# Side-chain swaps in a nanobody designed against a DUF5615 protein

The target was a DUF5615 domain-containing protein from Verrucomicrobiae.

Target sequence: MSELCLHLDEDAEAHALVRALRDRGVDVTTTSEEGLVEVSDEGQLDWAAAAGRVLLTYNAADFCRLHANRIQTGRHHAGIIVAEQQRLPVGELMRRVLRIRARLSAEVMRDRIEFLNRW

Starting nanobody, numbered sequentially rather than by an antibody scheme: EVQLQASGGGLVQAGGSLRLSCAASRSLSEFLNFGWYRQAPGKQRELVASIDSDGDTYYPDSVKGRFAISRDNAENTVYLQMNSLKPEDTAVYYCNTLTWSVKDFWGQGTQVTVSS

A model of the two together, with the target as the first chain:
């Protein structure tokens, strides 16, 4: 069972969140650090899949569409976690991400979309 | 050990204002975030404001626009400005912080009573 590695989309790479995740030992890459700021949402998902990373995003609409399209066409991704609405304080966001990490492996997350509001 | 000292509560008439203070025993930079919670008798403790290390704030709808959280890194102190107070804001208010490893520390409460 492989532990989750995360790739944070541009809208999800707040410094507090990135640091807190790394301090908890989560392997995190960000769109800014990887030089992917100009890359489309589909390109972000492709990059994350090639790197074996679950993508964390606040952009539910676009990534739900990308997910559905890939399932329908037999294409793949390494997993998506959607953080809906920025109503969560960073501590609660961290707790939910850590619950997912504790319960789902990288293998289980392949081709899967999870919503933080359900965790 | 982390110690938080909350102060500034009191009795105020509806429509009035209060500012609560939470003095931390360590530099505020050692923490992921700070929050203010309140608990009225017979009710669950609820979050009313938070501020994280990026300066991003959160407020529930019940206080949004009336409450403002801020911090003073030089004084190791976090504030809650409460304006347009209502009787339903009556509660014991607690400050809280999380370490970067998401471990909680709590201050003692300070009573806020809003009379009509």
């Amino acid at each position: 069972m492989s532990e989750l590695c995360l790739h944070l989309d541009e809208d999800a790479e707040a410094h507090a969140l990135v640091r807190a995740l790394r301090d908890r030992g989560v392997d995190v890459t960000t769109t800014s650090e990887e030089g992917l700021v100009e890359v489309s949402d589909e390109g972000q998902l492709d990059w994350a899949a090639a790197a074996g990373r679950v993508l964390l995003t606040y952009n539910a609409a676009d990534f739900c569409r990308l997910h559905a399209n890939r399932i329908q066409t037999g294409r793949h991704h390494a997993g998506i976690i959607v953080a809906e609405q920025q109503r969560l304080p960073v501590g609660e966001l961290m707790r939910r991400v850590l619950r997912i990490r504790a319960r789902l492996s990288a293998e289980v997350m392949r081709d899967r979309i999870e919503f933080l509001n359900r965790w | 050990e982390v110690q938080l000292q909350a102060s500034g509560g009191g009795l105020v008439q509806a429509g009035g204002s209060l500012r609560l203070s939470c003095a931390a025993s360590r530099s505020l930079s050692e923490f992921l975030n700070f929050g203010w919670y309140r608990q009225a008798p017979g009710k669950q403790r609820e979050l009313v404001a938070s501020i994280d290390s990026d300066g991003d704030t959160y407020y529930p709808d019940s206080v949004k626009g009336r409450f403002a959280i801020s911090r003073d890194n030089a004084e190791n102190t976090v504030y809650l400005q409460m304006n347009s107070l209502k009787p339903e804001d009556t509660a014991v208010y607690y400050c809280n912080t999380l370490t970067w490893s998401v471990k909680d520390f709590w201050g003692q409460g300070t009573q806020v009573t809003v009379s009509s």

All structures and outcomes described here came from computational prediction, and none was measured by experiment.

## 1. W100→Y

The W100→Y variant's predicted binding outperformed that of the starting design. In the binder's CDR3, tryptophan had lain against target helix residues A16, R19, A20 and D23. Tyrosine kept all but A16, suggesting that a smaller, more polar ring suited this partly charged surface. The swap was carried forward.

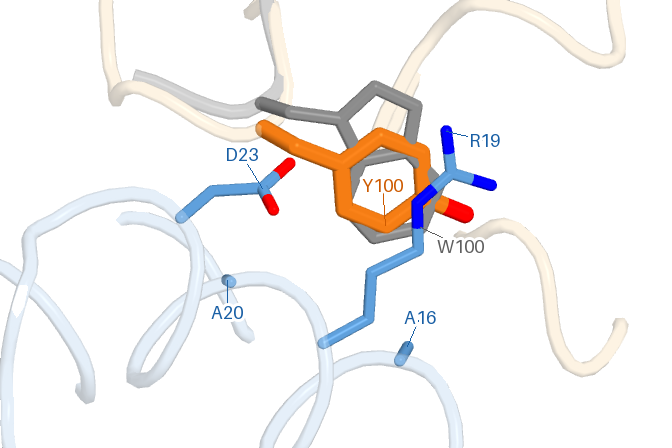
W100→Y beside A16, R19, A20 and D23, with the old side chain gray, the new one orange and target residues blue. Dashes in these pictures mark polar contacts in a single prediction; the text follows the consensus of the predictions, so the two can differ.

## 2. L98→Y

With L98→Y, predicted binding suffered heavily against the best design so far. The binder's CDR3 leucine had rested on target G91 and R95, whereas the variant could not be docked reliably. Glycine exposes the helix backbone to close approach, and tyrosine may have fitted that spot poorly.

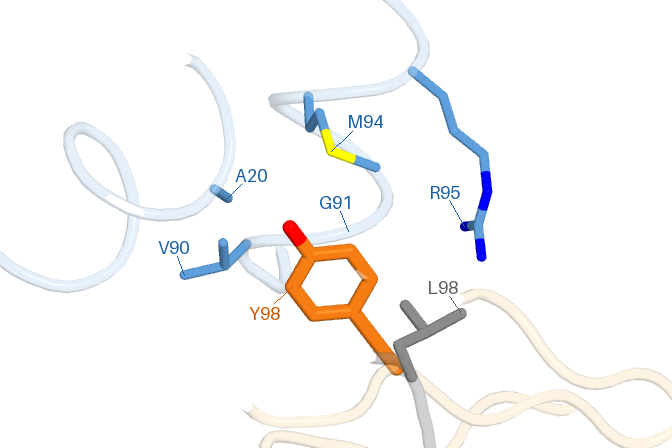
L98→Y near target A20, V90, G91, M94 and R95.

## 3. L32→H and Y100→L

Together, L32→H and Y100→L shifted modelled binding very unfavorably, leaving no dependable arrangement of the complex. The binder's L32, in CDR1, had covered a hydrophobic patch formed by target A16, A20 and V90. Histidine brought polarity to this position while leucine removed the ring at 100, and either could have been responsible.

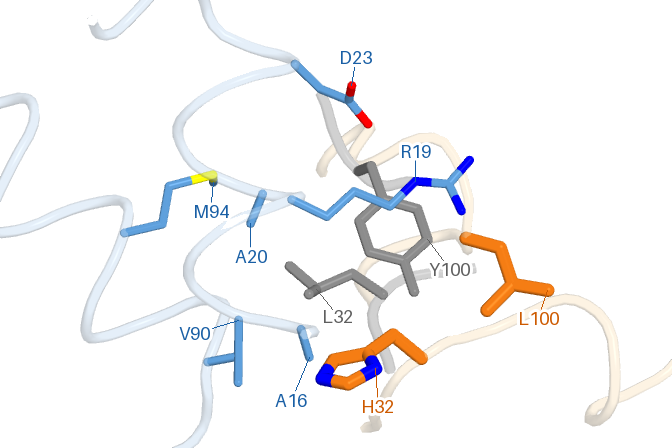
L32→H and Y100→L with target A16, R19, A20, D23, V90 and M94.

## 4. S101→N and D104→T

After the CDR3 swaps S101→N and D104→T, predicted affinity was greatly diminished. The binder's S101 had formed a backbone hydrogen bond to target R24, and its D104 a salt bridge with target R95. The variant's placement was uncertain. Losing the negative charge was a plausible cause, although the asparagine was not tested separately.

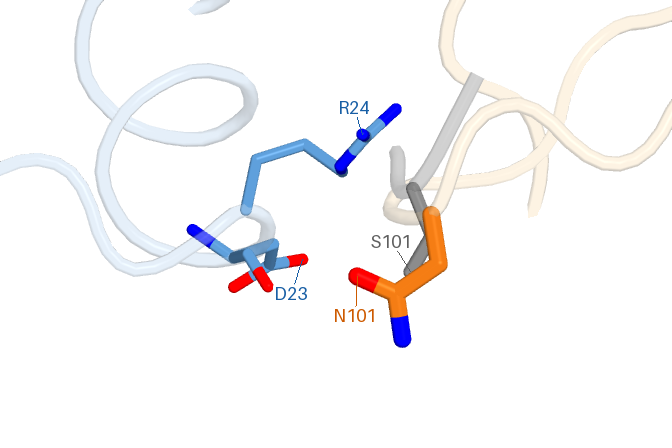
S101→N near target D23 and R24, with the variant laid onto the earlier design's pose.

## 5. S53→V and Y100→V

The variant carrying S53→V and Y100→V was predicted to bind far less well than the best design so far. The binder's S53, in CDR2, had grazed target A16, but V53 found no consistent partner. V100 replaced the tyrosine's contacts with a backbone hydrogen bond to target R19.

The whole nanobody also shifted. Its framework Y37 gained hydrogen bonds to target E92 and R95 and lay against E92, while its L32 left A16 and A20 and its N33 left V90. The new polar contacts apparently did not compensate for the lost packing.

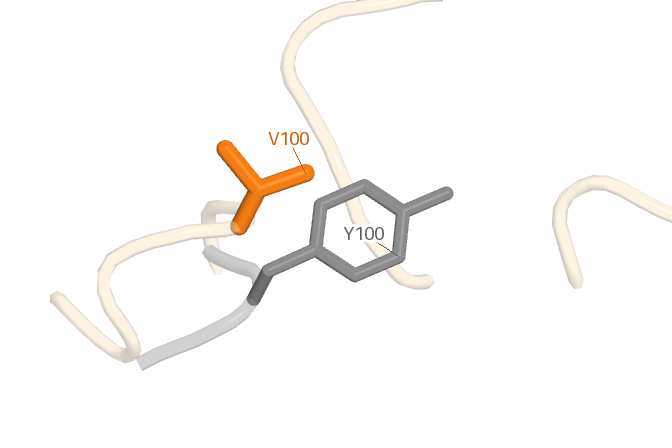
Y100→V, with the old binder laid onto the new pose and no target residue close enough to be drawn.

## 6. D54→F and L98→D

Under D54→F and L98→D, computed binding fell steeply, and no credible complex emerged. The binder's D54, in CDR2, had touched target H15 and A16 and hydrogen-bonded to their backbone, as aspartate often does at the start of a helix. Phenylalanine cannot accept such bonds, and aspartate at 98 replaced hydrophobic contact with charge. Their effects could not be separated.

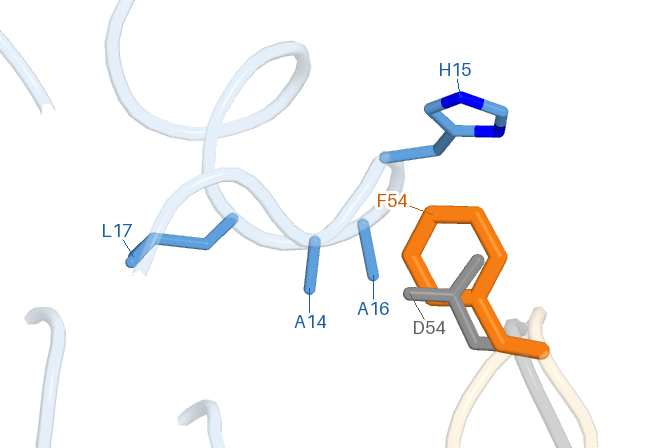
D54→F beside target A14, H15, A16 and L17, with the variant laid onto the earlier design's pose.

## 7. V102→A

Placed in the best design so far, V102→A sharply weakened predicted binding. The binder's CDR3 valine had leaned on target M94, and with alanine the nanobody could no longer be positioned with confidence. A lone methyl group was probably too short to maintain this hydrophobic contact.

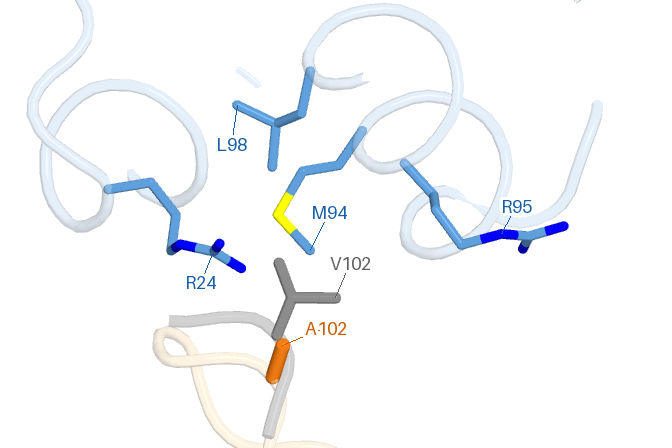
V102→A near target R24, M94, R95 and L98.

## 8. L32→F

Expected affinity was much reduced by L32→F, and the binding geometry became uncertain. Phenylalanine preserved the hydrophobic character of the binder's leucine, so the patch of target A16, A20 and V90 seemed to demand a particular shape as well.

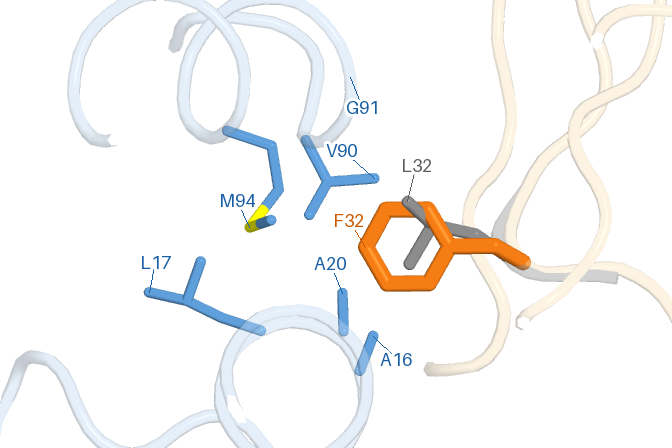
L32→F among target A16, L17, A20, V90, G91 and M94, with the variant laid onto the earlier design's pose.

## 9. L98→G

The L98→G variant's modelled binding fell far short of the best design so far, with no reliable docking. Glycine removed the binder side chain that had met target G91 and R95, and may also have loosened CDR3. Read with the tyrosine and aspartate variants, this suggested a need for a medium-sized aliphatic residue.

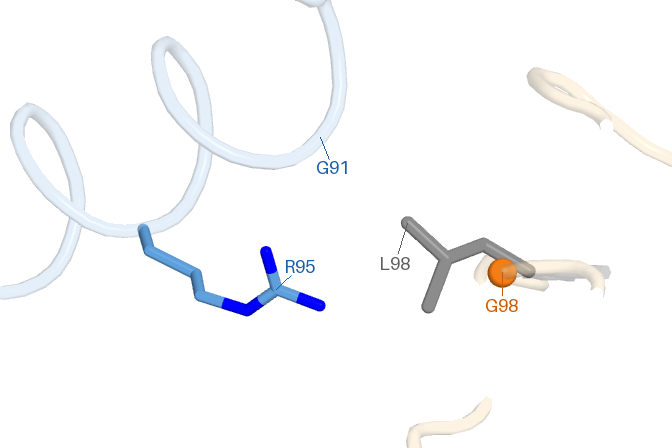
L98→G beside target G91 and R95, with the variant laid onto the earlier design's pose.

## 10. L32→F and S101→Q

For L32→F combined with S101→Q, predicted binding deteriorated severely. Neither the binder's hydrophobic contacts at 32 nor its backbone bond to target R24 could be confirmed, because the complex was poorly defined. L32→F alone had been enough to do this, so the step showed only that glutamine did not rescue it.

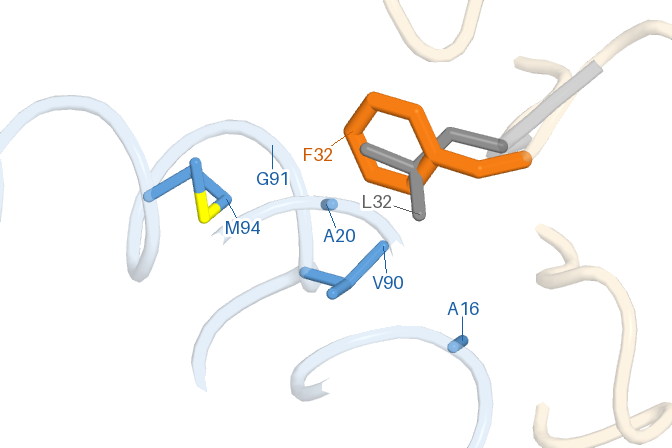
L32→F near target A16, A20, V90, G91 and M94, with the variant laid onto the earlier design's pose.

## 11. S50→Y

Introducing S50→Y moved computed binding strongly downward. The binder's CDR2 serine had only brushed P89, in a target loop, yet the tyrosine variant had no trustworthy placement. That light contact may have marked a narrow gap with no room for a ring.

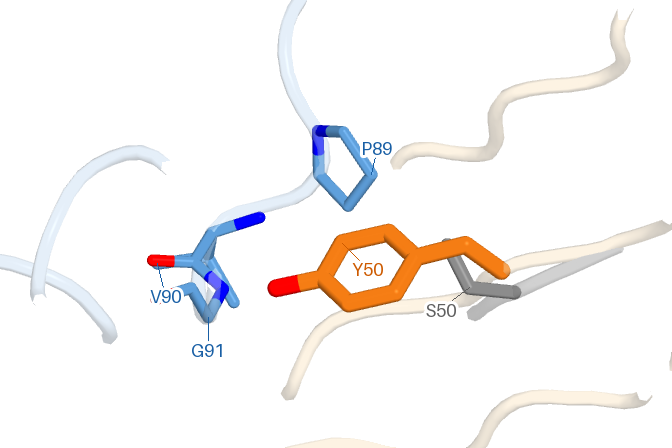
S50→Y beside target P89, V90 and G91, with the variant laid onto the earlier design's pose.

## 12. S29→P

With S29→P, predicted affinity was roughly retained. The binder's CDR1 serine had made marginal contact with target R19, and proline made no persistent contact. This peripheral position appeared to tolerate a more constrained backbone, but the swap was not carried forward.

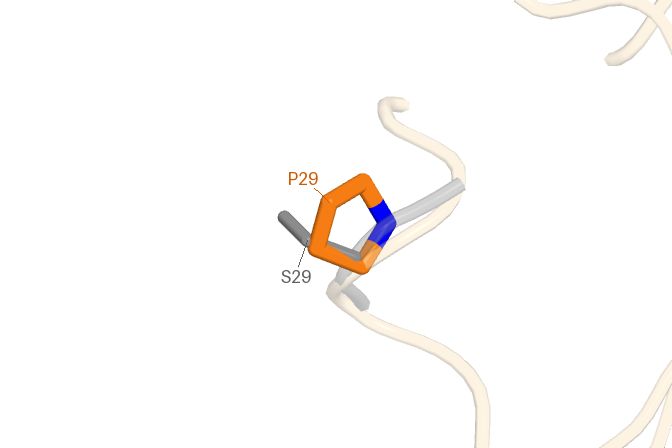
S29→P, with no target residue close enough to be drawn.

## 13. S50→T and V102→I

The variant with S50→T and V102→I surpassed the best design so far in predicted binding. The binder's T50 skimmed target P89 much as serine had. Its I102 kept the contact with target M94 and also reached R95, while its N33 eased away from target V90.

A longer hydrophobic side chain at 102 was an attractive explanation, consistent with the alanine result, but neither swap was isolated. Both were carried forward.

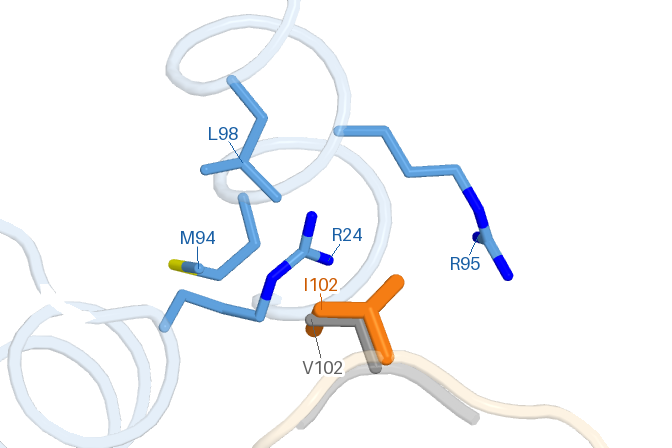
V102→I near target R24, M94, R95 and L98.

## 14. S53→N and D104→P

With S53→N and D104→P, modelled binding suffered badly, and the nanobody's position was unresolved. The binder's S53 had made only slight contact with target A16, whereas proline at 104 removed the charge paired with target R95 and constrained CDR3. This again pointed toward the salt bridge, though an accompanying swap again obscured the cause.

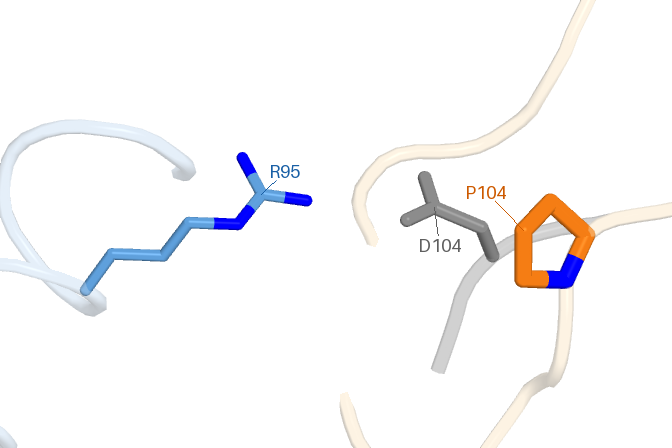
D104→P beside target R95, with the variant laid onto the earlier design's pose.

## 15. L32→I and N33→Y

Adding L32→I and N33→Y lowered predicted binding drastically and yielded no convincing complex. In the binder's CDR1, L32 had sat against target A16, A20 and V90, with N33 just touching V90 and G91. Either the altered branching at 32 or the added bulk at 33 might have disturbed the fit.

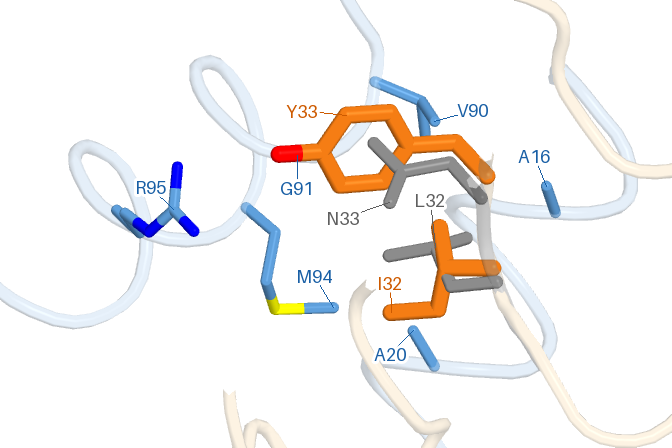
L32→I and N33→Y with target A16, A20, V90, G91, M94 and R95.

## 16. S29→Q and N33→T

Following S29→Q and N33→T, predicted affinity improved over the best design so far. Like their predecessors, the binder's Q29 only grazed target R19, and its T33 only grazed target V90 and G91. The contacts therefore did not explain the gain, and neither swap could be credited alone. Both were carried forward.

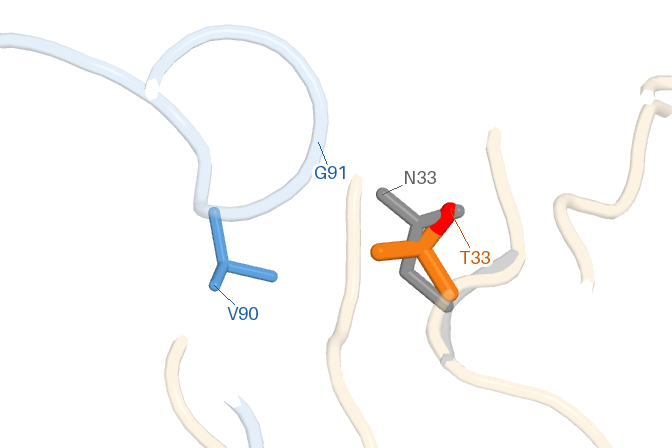
N33→T beside target V90 and G91.

## 17. L32→I

The L32→I variant was predicted to bind far more weakly than the best design so far, and could not be placed reliably. Isoleucine matches leucine in size but branches closer to the backbone, which suggested that the binder's fit against target A16, A20 and V90 depended on leucine's shape. This swap could also have accounted for step 15 without any contribution from N33→Y.

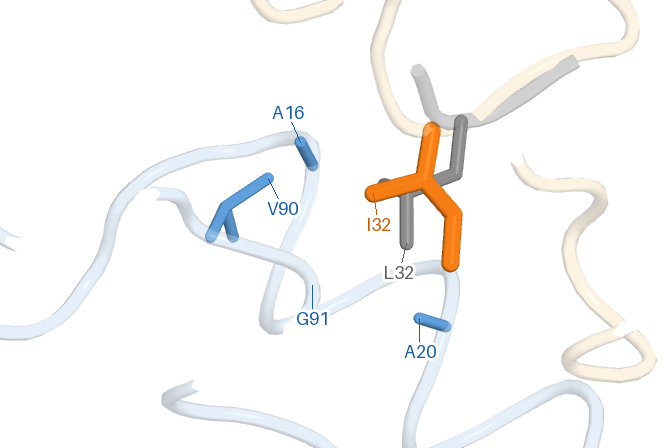
L32→I among target A16, A20, V90 and G91.

## The resulting design

The best design overall came from step 16 and carried S29→Q, N33→T, S50→T, W100→Y and V102→I. Its interface was modelled with confidence, and its predicted binding was far better than that of the start.

Final sequence: EVQLQASGGGLVQAGGSLRLSCAASRSLQEFLTFGWYRQAPGKQRELVATIDSDGDTYYPDSVKGRFAISRDNAENTVYLQMNSLKPEDTAVYYCNTLTYSIKDFWGQGTQVTVSS

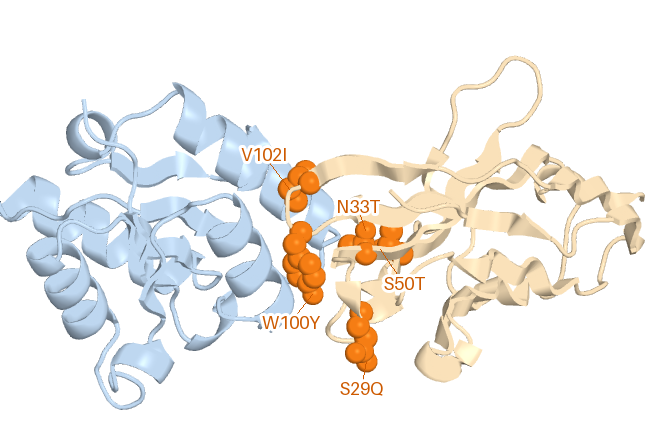
The whole final complex, with the target pale blue, the binder pale orange and side chains that differ from the start as orange spheres.

## What the predictions favored

The predictions favored closely fitted hydrophobic side chains on the target's helices. They called for leucine at binder position 32, against target A16, A20 and V90, and leucine at 98, against G91. At 100, tyrosine was preferred to tryptophan over target R19, A20 and D23. Position 102 suited valine or isoleucine against target M94, with isoleucine present in the best design.

Two binder aspartates supplied polar anchors: D54 bonded to the backbone of target H15 and A16, and D104 paired with target R95. Both appeared worth keeping, although each was replaced only alongside another swap. The binder's D52 and Y58 contacted target V90 and P89, respectively, and were never varied. The more peripheral binder positions 29, 33 and 50 accepted some change, with small polar residues suiting the last two.

The predictions argued against phenylalanine or isoleucine at 32, tyrosine at 50, tyrosine or glycine at 98, and alanine at 102. Less decisively, since the evidence came from paired swaps, they disfavored giving up either anchoring aspartate or the aromatic ring at 100.